# Side-chain swaps in a minibinder against a Nocardia CopG family protein

The starting design was a helical minibinder of 66 residues that could not be placed reliably on its target, a ribbon-helix-helix CopG family protein from Nocardia. All structures and outcomes described here were computed, and none was measured.

Target sequence: MSRIEIEDLPADTAEVLSRRARHAGMPVVDYVRRELTTLTTKRVPIDTVVEFLESERPDYPAPSIDEGAMALIDTYNLPADAWSVLSRRAGATGVSLGDYVRQELITLARRSTIEEEMLEFREMMDRDPNLDIDMSAVEESIRYARGL

Starting binder sequence: SEKEVFEFILKGYGEEGAREAFIELIDQLLEYNTPNSRKQARDILEFFRDEQPGFIDISKYEKYLN

Predicted structure:
């Protein structure tokens, strides 16, 4: 399944996500659902602003829910609490829910996967025979930094 | 205001936790690179330049202040 139903998603972003979904053995819709759900279960830096707003600015307006956001809700069928997290982050960033999700997918596609980073280290070792990298230690460090 | 956010985060996270939180926040806002996120990042950086100098090292962000 090659449909990612976010208006104005860059073609290179869609291609990266589709490739990763194929590698993971699942339709791209299921892959995006999994990644967005995972994003809502981890603390991210904008949550600092969310915490401030919810504690100190209870009247801060909710983010707008545009037609793109409604289509995303129907397409990906995330749990309501996951959409609540995404909405609050969008509000803290000052954008619509649809724009927020689009930017998160762009960011996700730009961020190398662990498998892609490990390949990069192997290529460095191939180019420099004096470079002796402990690949297991590198992978472990990357997983730890990413909270995996 | 940035001052209010700073005092809230400092109270809840402590000095080192606040340092880490703001660096991570600035980095995330700059990675998003929308007009709103760039403005938020600039406002935070200007606060640390003008109101809390030395709390974080902003030298690597100088290009975003000009």
């Amino acid at each position: 399944m090659s449909r990612i139903e976010i208006e104005d998603l860059p073609a290179d972003t869609a291609e990266v996500l589709s490739r990763r979904a194929r590698h993971a053995g699942m339709p791209v819709v299921d892959y995006v659902r999994r990644e967005l759900t995972t994003l809502t279960t981890k603390r991210v830096p904008i949550d600092t602003v969310v915490e401030f707003l919810e504690s100190e600015r209870p009247d801060y307006p909710a983010p707008s829910i545009d037609e793109g956001a409604m289509a995303l809700i129907d397409t990906y069928n995330l749990p309501a609490d996951a959409w609540s997290v995404l909405s609050r982050r969008a509000g803290a960033t000052g954008v619509s829910l649809g724009d927020y999700v689009r930017q998160e997918l762009i960011t996700l596609a730009r961020r190398s996967t662990i498998e892609e980073e490990m390949l990069e280290f192997r290529e460095m070792m191939d180019r420099d025979p004096n470079l002796d990298i402990d690949m297991s230690a590198v992978e472990e460090s990357i997983r730890y930094a990413r909270g995996l | 205001s940035e001052k209010e956010v700073f005092e809230f985060i400092l109270k809840g996270y402590g000095e080192e936790g606040a340092r880490e939180a703001f660096i991570e926040l600035i980095d995330q806002l700059l990675e998003y690179n929308t007009p709103n996120s760039r403005k938020q990042a600039r406002d935070i950086l200007e606060f640390f330049r003008d109101e809390q100098p030395g709390f974080i090292d902003i030298s690597k962000y100088e290009k975003y202040l000009n």

Each variant was made by swapping binder residues in the running best, initially the starting design.

1. The swap F8Q ranked worse than the starting design. It replaced an aromatic ring in helix 1 with a polar amide. Neither design had a dependable pose, so contacts could not explain the result, and F8 stayed.

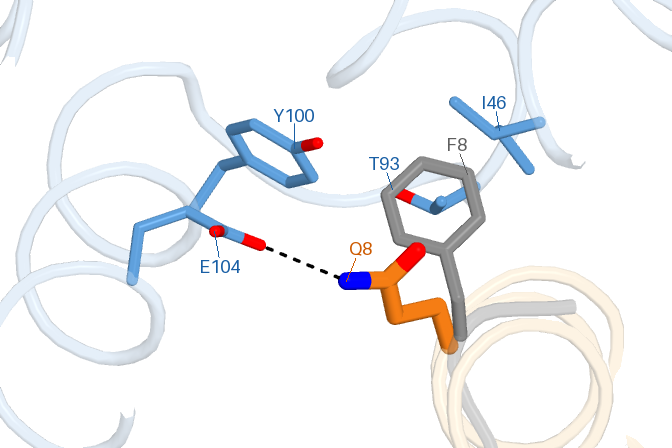
F8Q near target I46, T93, Y100 and E104, with the old binder laid onto the new pose, the old side chain gray, the new one orange and target residues blue. Each close-up shows one of several predicted models, with close polar atoms joined by dashes; the text counts only contacts that most of the models share.

2. L29K also came out behind in the prediction. A positive charge replaced a hydrophobic side chain in helix 2, but the binder's placement remained uncertain, leaving the cause open. The starting design was retained.

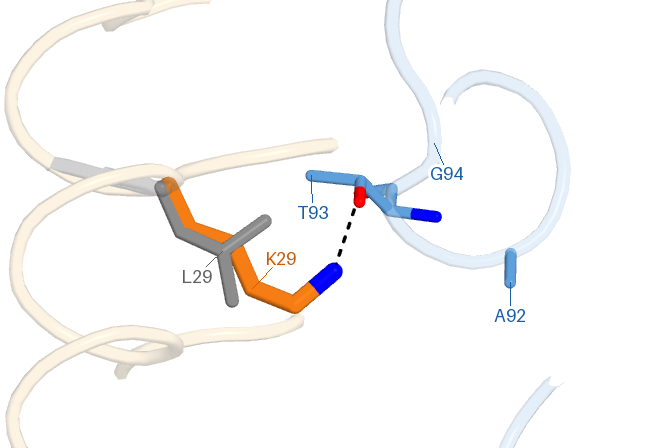
L29K near target A92, T93 and G94, with the old binder laid onto the new pose.

3. V5L was predicted to be helpful and became the running best. The binder now took a defined position, with L5 in helix 1 resting against target F52. Leucine reaches farther than valine and favors helices more, and either property may have helped seat this helix against the aromatic ring.

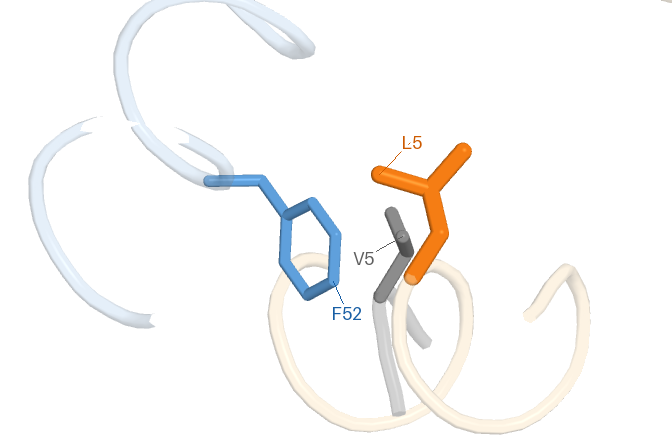
V5L beside target F52.

4. F8M was predicted to be harmful and was discarded. Binder F8 had lain against target E51, F52, S55 and E56, whereas the methionine variant had no reliable pose. A flexible chain probably could not replace a broad, rigid ring on this target helix.

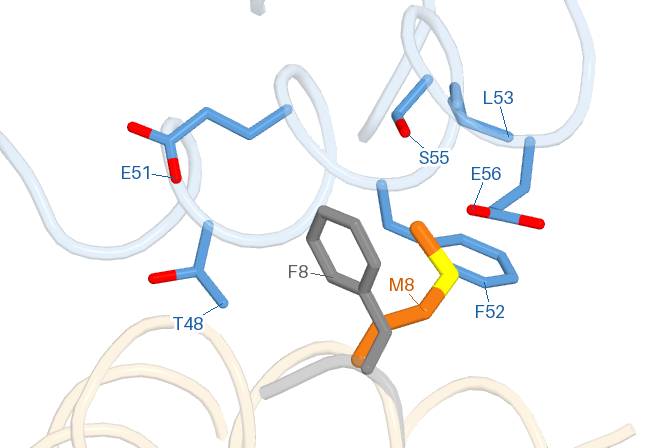
F8M overlaid on the earlier pose, with target T48, E51, F52, L53, S55 and E56.

5. With L25F, the design ranked far worse. Binder L25, in helix 2, had packed against target I46 and V49, and the swap left the complex without a clear arrangement. The bulkier ring may not have fitted this aliphatic patch. Leucine was kept.

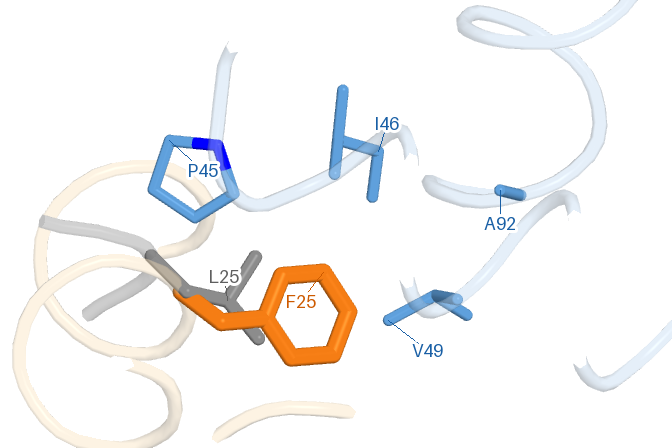
L25F with target P45, I46, V49 and A92.

6. Y32L came out ahead in the prediction and was carried forward. In helix 2, the tyrosine had touched target T93, Y100 and Q103, and leucine kept the first two. Binder Q28 gained packing against target V44 and I46, as did binder T34 against target V95. The smaller side chain perhaps let its neighbors settle closer, outweighing the loss of a hydrogen bond from binder Y13 to target E51 and a salt bridge from binder E31 to target R110.

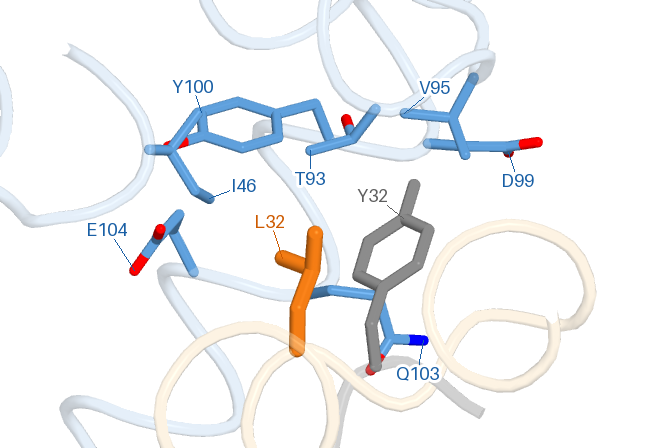
Y32L among target I46, T93, V95, D99, Y100, Q103 and E104.

7. Together, F8E and L32Y were predicted to be severely damaging, and neither was kept. Binder F8 had covered target E51, F52, S55 and E56, and binder L32 had met target T93 and Y100, but the variant could not be placed with confidence. Since tyrosine at position 32 had previously allowed a defined pose, F8E was the likelier cause, plausibly because it put a negative charge beside target glutamates.

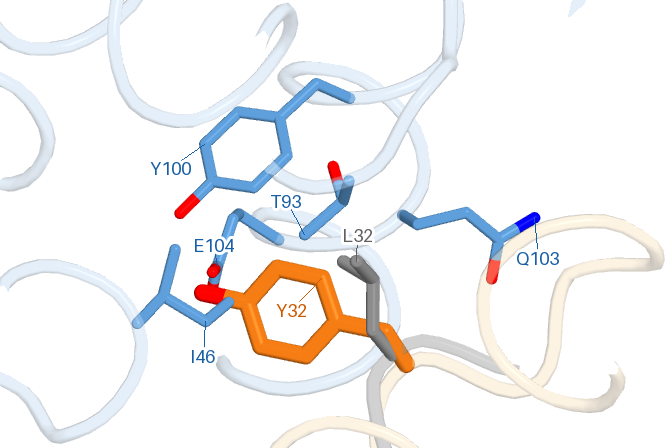
L32Y overlaid on the earlier pose, with target I46, T93, Y100, Q103 and E104.

8. The pair G12E and T34L was predicted to boost binding, giving a new running best. Position 12, in helix 1, made no lasting target contact before or after. In the loop following helix 2, L34 kept threonine's contacts with target V95 and Q103 and added D99. Target T93 gained binder L29 as a partner and lost binder Q40. Better loop packing or a steadier helix without glycine could have helped, but the swaps were not tested separately.

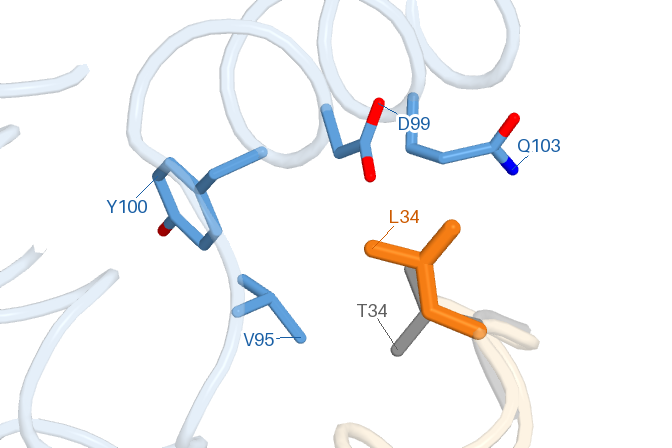
T34L with target V95, D99, Y100 and Q103.

9. E31Q with L34Q was predicted to be tolerated, ranking about level with the running best, which stayed in place. In helix 2, position 31 traded a salt bridge with target R111 for packing against target T107. Binder Q34 still touched target V95 and Q103 but no longer D99. Unless the swaps offset each other, neither lost contact seemed essential.

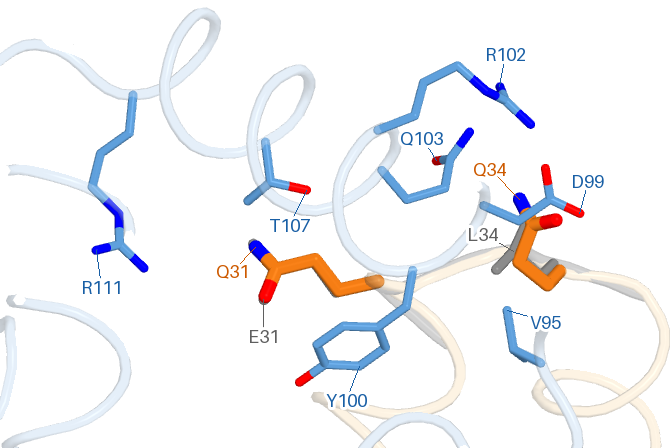
L34Q and E31Q with target V95, D99, Y100, R102, Q103, T107 and R111.

10. A variant carrying S1W and E31H ranked worse and was dropped. At the binder's N-terminus, serine had grazed target R57, and tryptophan only brushed target F52 and R57. Binder H31 gave up the salt bridge with target R111 to pack against and hydrogen-bond with target T107. Binder N36 gained a hydrogen bond to the backbone of target T93, a residue that binder Q40 also touched. These contacts did not explain the decline or single out either swap.

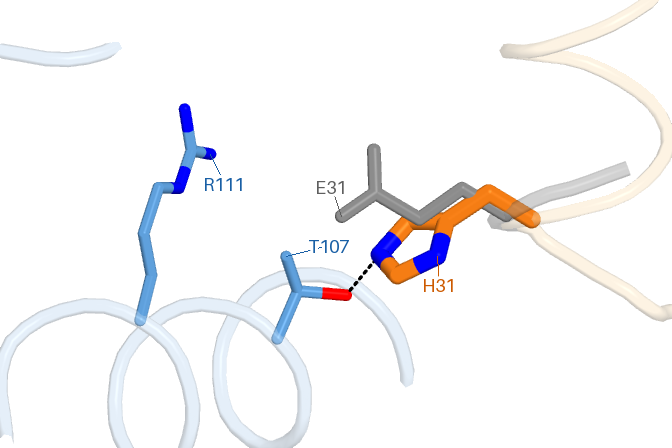
E31H beside target T107 and R111.

11. On its own, E31Q was predicted to be harmless, though it offered no gain and was not adopted. The salt bridge with target R111 gave way to a glancing contact with target T107. This isolated swap suggested that the charge pair contributed little, as is common for salt bridges exposed to water.

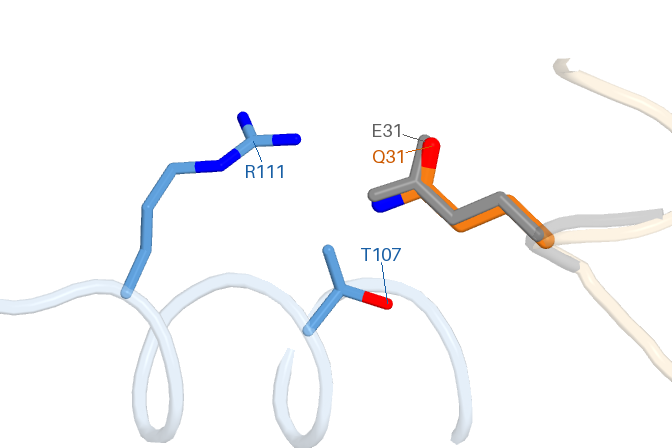
E31Q beside target T107 and R111.

12. S1Y combined with Y13K was predicted to diminish binding, so the running best stood. Binder Y1 gained packing against target F52 and L53. In helix 1, however, Y13 had hydrogen-bonded to target R43 and leaned on target T48, and lysine replaced those contacts with a positive charge near that arginine. Repulsion was a plausible cause, although Y13K was not tested alone.

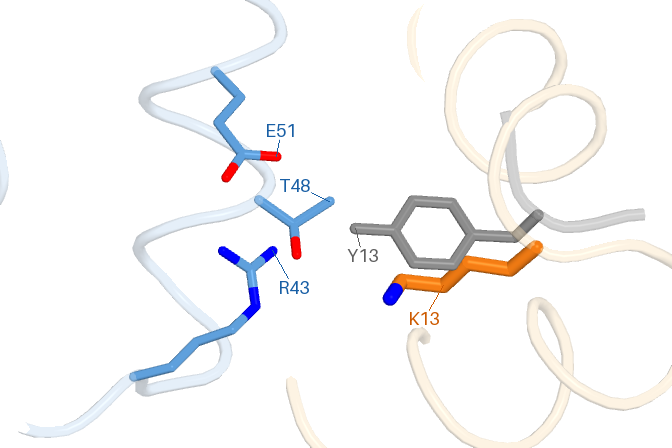
Y13K with target R43, T48 and E51.

13. L34I came out behind in the prediction and was set aside. Isoleucine kept target V95 and Q103 but lost D99, as glutamine had done without penalty in variant 9. More telling, perhaps, binder L29 lost target T93, and binder N36 lost its packing and backbone hydrogen bond with target G94. Branching near the backbone may have shifted the loop in a way that new contacts from binder N36 and Q40 to target T93 did not repay.

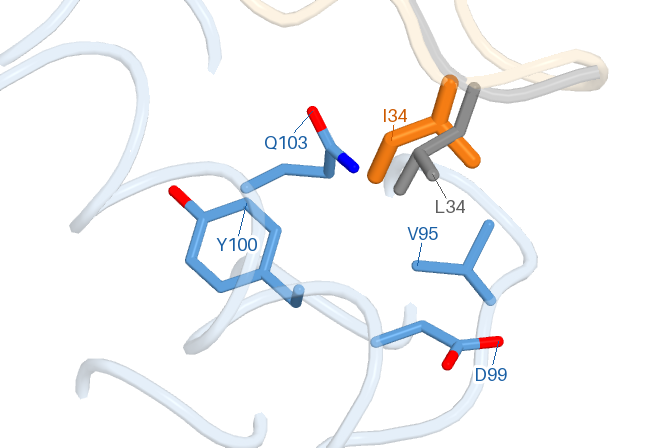
L34I with target V95, D99, Y100 and Q103.

14. F8Q, now made in a design with a defined pose, again ranked worse. The ring had contacted target E51, F52 and E56, whereas glutamine met target T48 and F52. Binder L5 reached target V49, and binder E12 gained a salt bridge to target R43 and a hydrogen bond to target T48. However, binder Y13, L25 and Q28 lost contacts with target R43, P45 and V44, respectively. The ring appeared to position the wider interface, and it was retained.

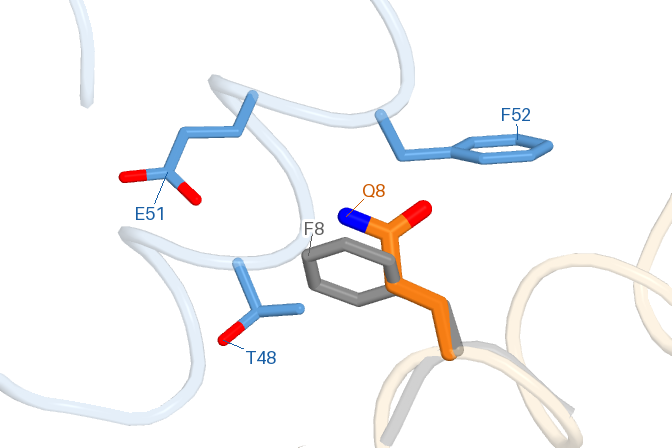
F8Q near target T48, E51 and F52, with the old binder laid onto the new pose.

15. S1Q and E2M were jointly predicted to be advantageous, and both entered the running best. Binder Q1 only skimmed target R57, as serine had, and position 2 in helix 1 had no persistent target contact in either form. The only new contact was between binder Q40 and target T93, far along the chain, so the local contacts left the improvement unexplained.

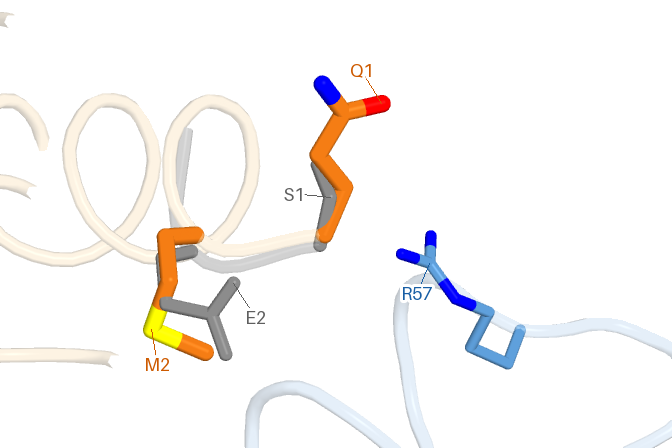
S1Q and E2M with target R57.

16. The swap Q28M was predicted to be harmful and was not kept. In helix 2, methionine preserved glutamine's packing against target V44, P45 and I46 but lost its hydrogen bond to the I46 backbone. Binder L29 also parted from target I46, while the backbone of binder L32 gained a hydrogen bond to target Q103. Covering a polar backbone group without supplying a partner may have been costly.

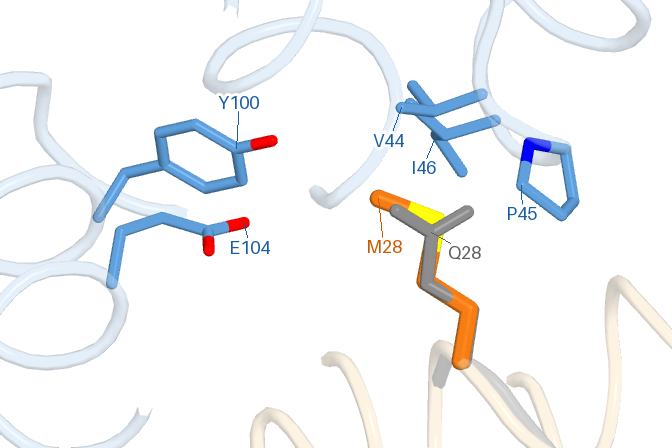
Q28M among target V44, P45, I46, Y100 and E104.

17. L5M with Q28Y ranked about the same as the running best and did not replace it. Binder M5 touched target V49 as well as F52. Binder Y28 kept the packing against target V44, P45 and I46, and exchanged the backbone hydrogen bond for bonds to target Y100 and E104. Elsewhere, binder Y13 gained a hydrogen bond to target E51, while binder L29 and Q40 lost target I46 and T93, respectively. Tyrosine's hydroxyl may have supplied the polar contact that M28 lacked, though L5M could also have compensated.

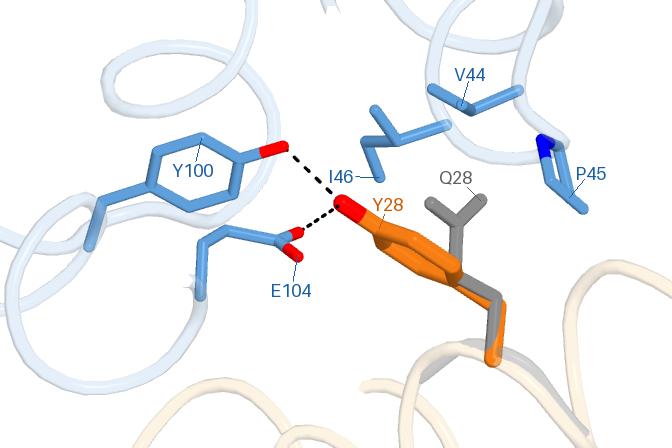
Q28Y among target V44, P45, I46, Y100 and E104.

The best design overall was variant 15, which carried S1Q, E2M, V5L, G12E, Y32L and T34L. It ranked far better than the starting design and had a confidently predicted interface.

Final binder sequence: QMKELFEFILKEYGEEGAREAFIELIDQLLELNLPNSRKQARDILEFFRDEQPGFIDISKYEKYLN

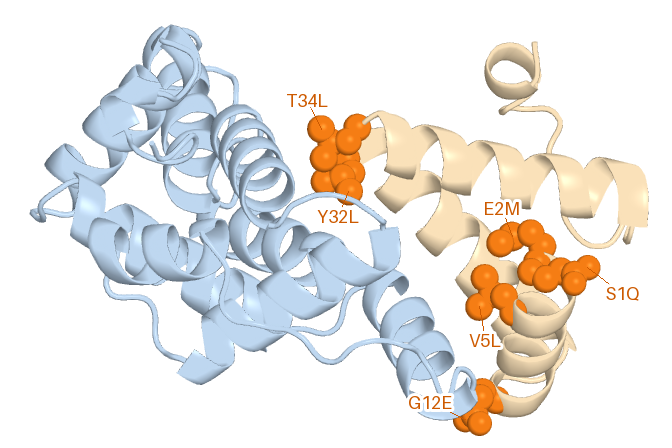
The final complex, with the target pale blue, the binder pale orange and side chains that differ from the start shown as orange spheres.

Against this target, the predictions favored a first helix that covered target F52 with a leucine at binder position 5 and a phenylalanine at 8, while a tyrosine at 13 hydrogen-bonded to target R43 and T48. In the second helix, they favored leucines at 25, 29 and 32 against the surface formed by target P45, I46, V49, T93 and Y100. Binder position 28 appeared to need a side chain that could both pack and hydrogen-bond, whereas the charge at 31 was dispensable. Beyond that helix, binder L34 lay against target V95 and D99, and the amides of binder N36 and Q40 bonded to the target backbone at G94 and A92.

The predictions disfavored replacing the binder's ring at 8, placing bulky aromatics at 25 or 32, removing the hydrogen-bonding group at 28 and using β-branched isoleucine at 34. More tentatively, since the evidence came from paired swaps, they argued against a positive charge near target R43 or a negative charge near target E51 and E56.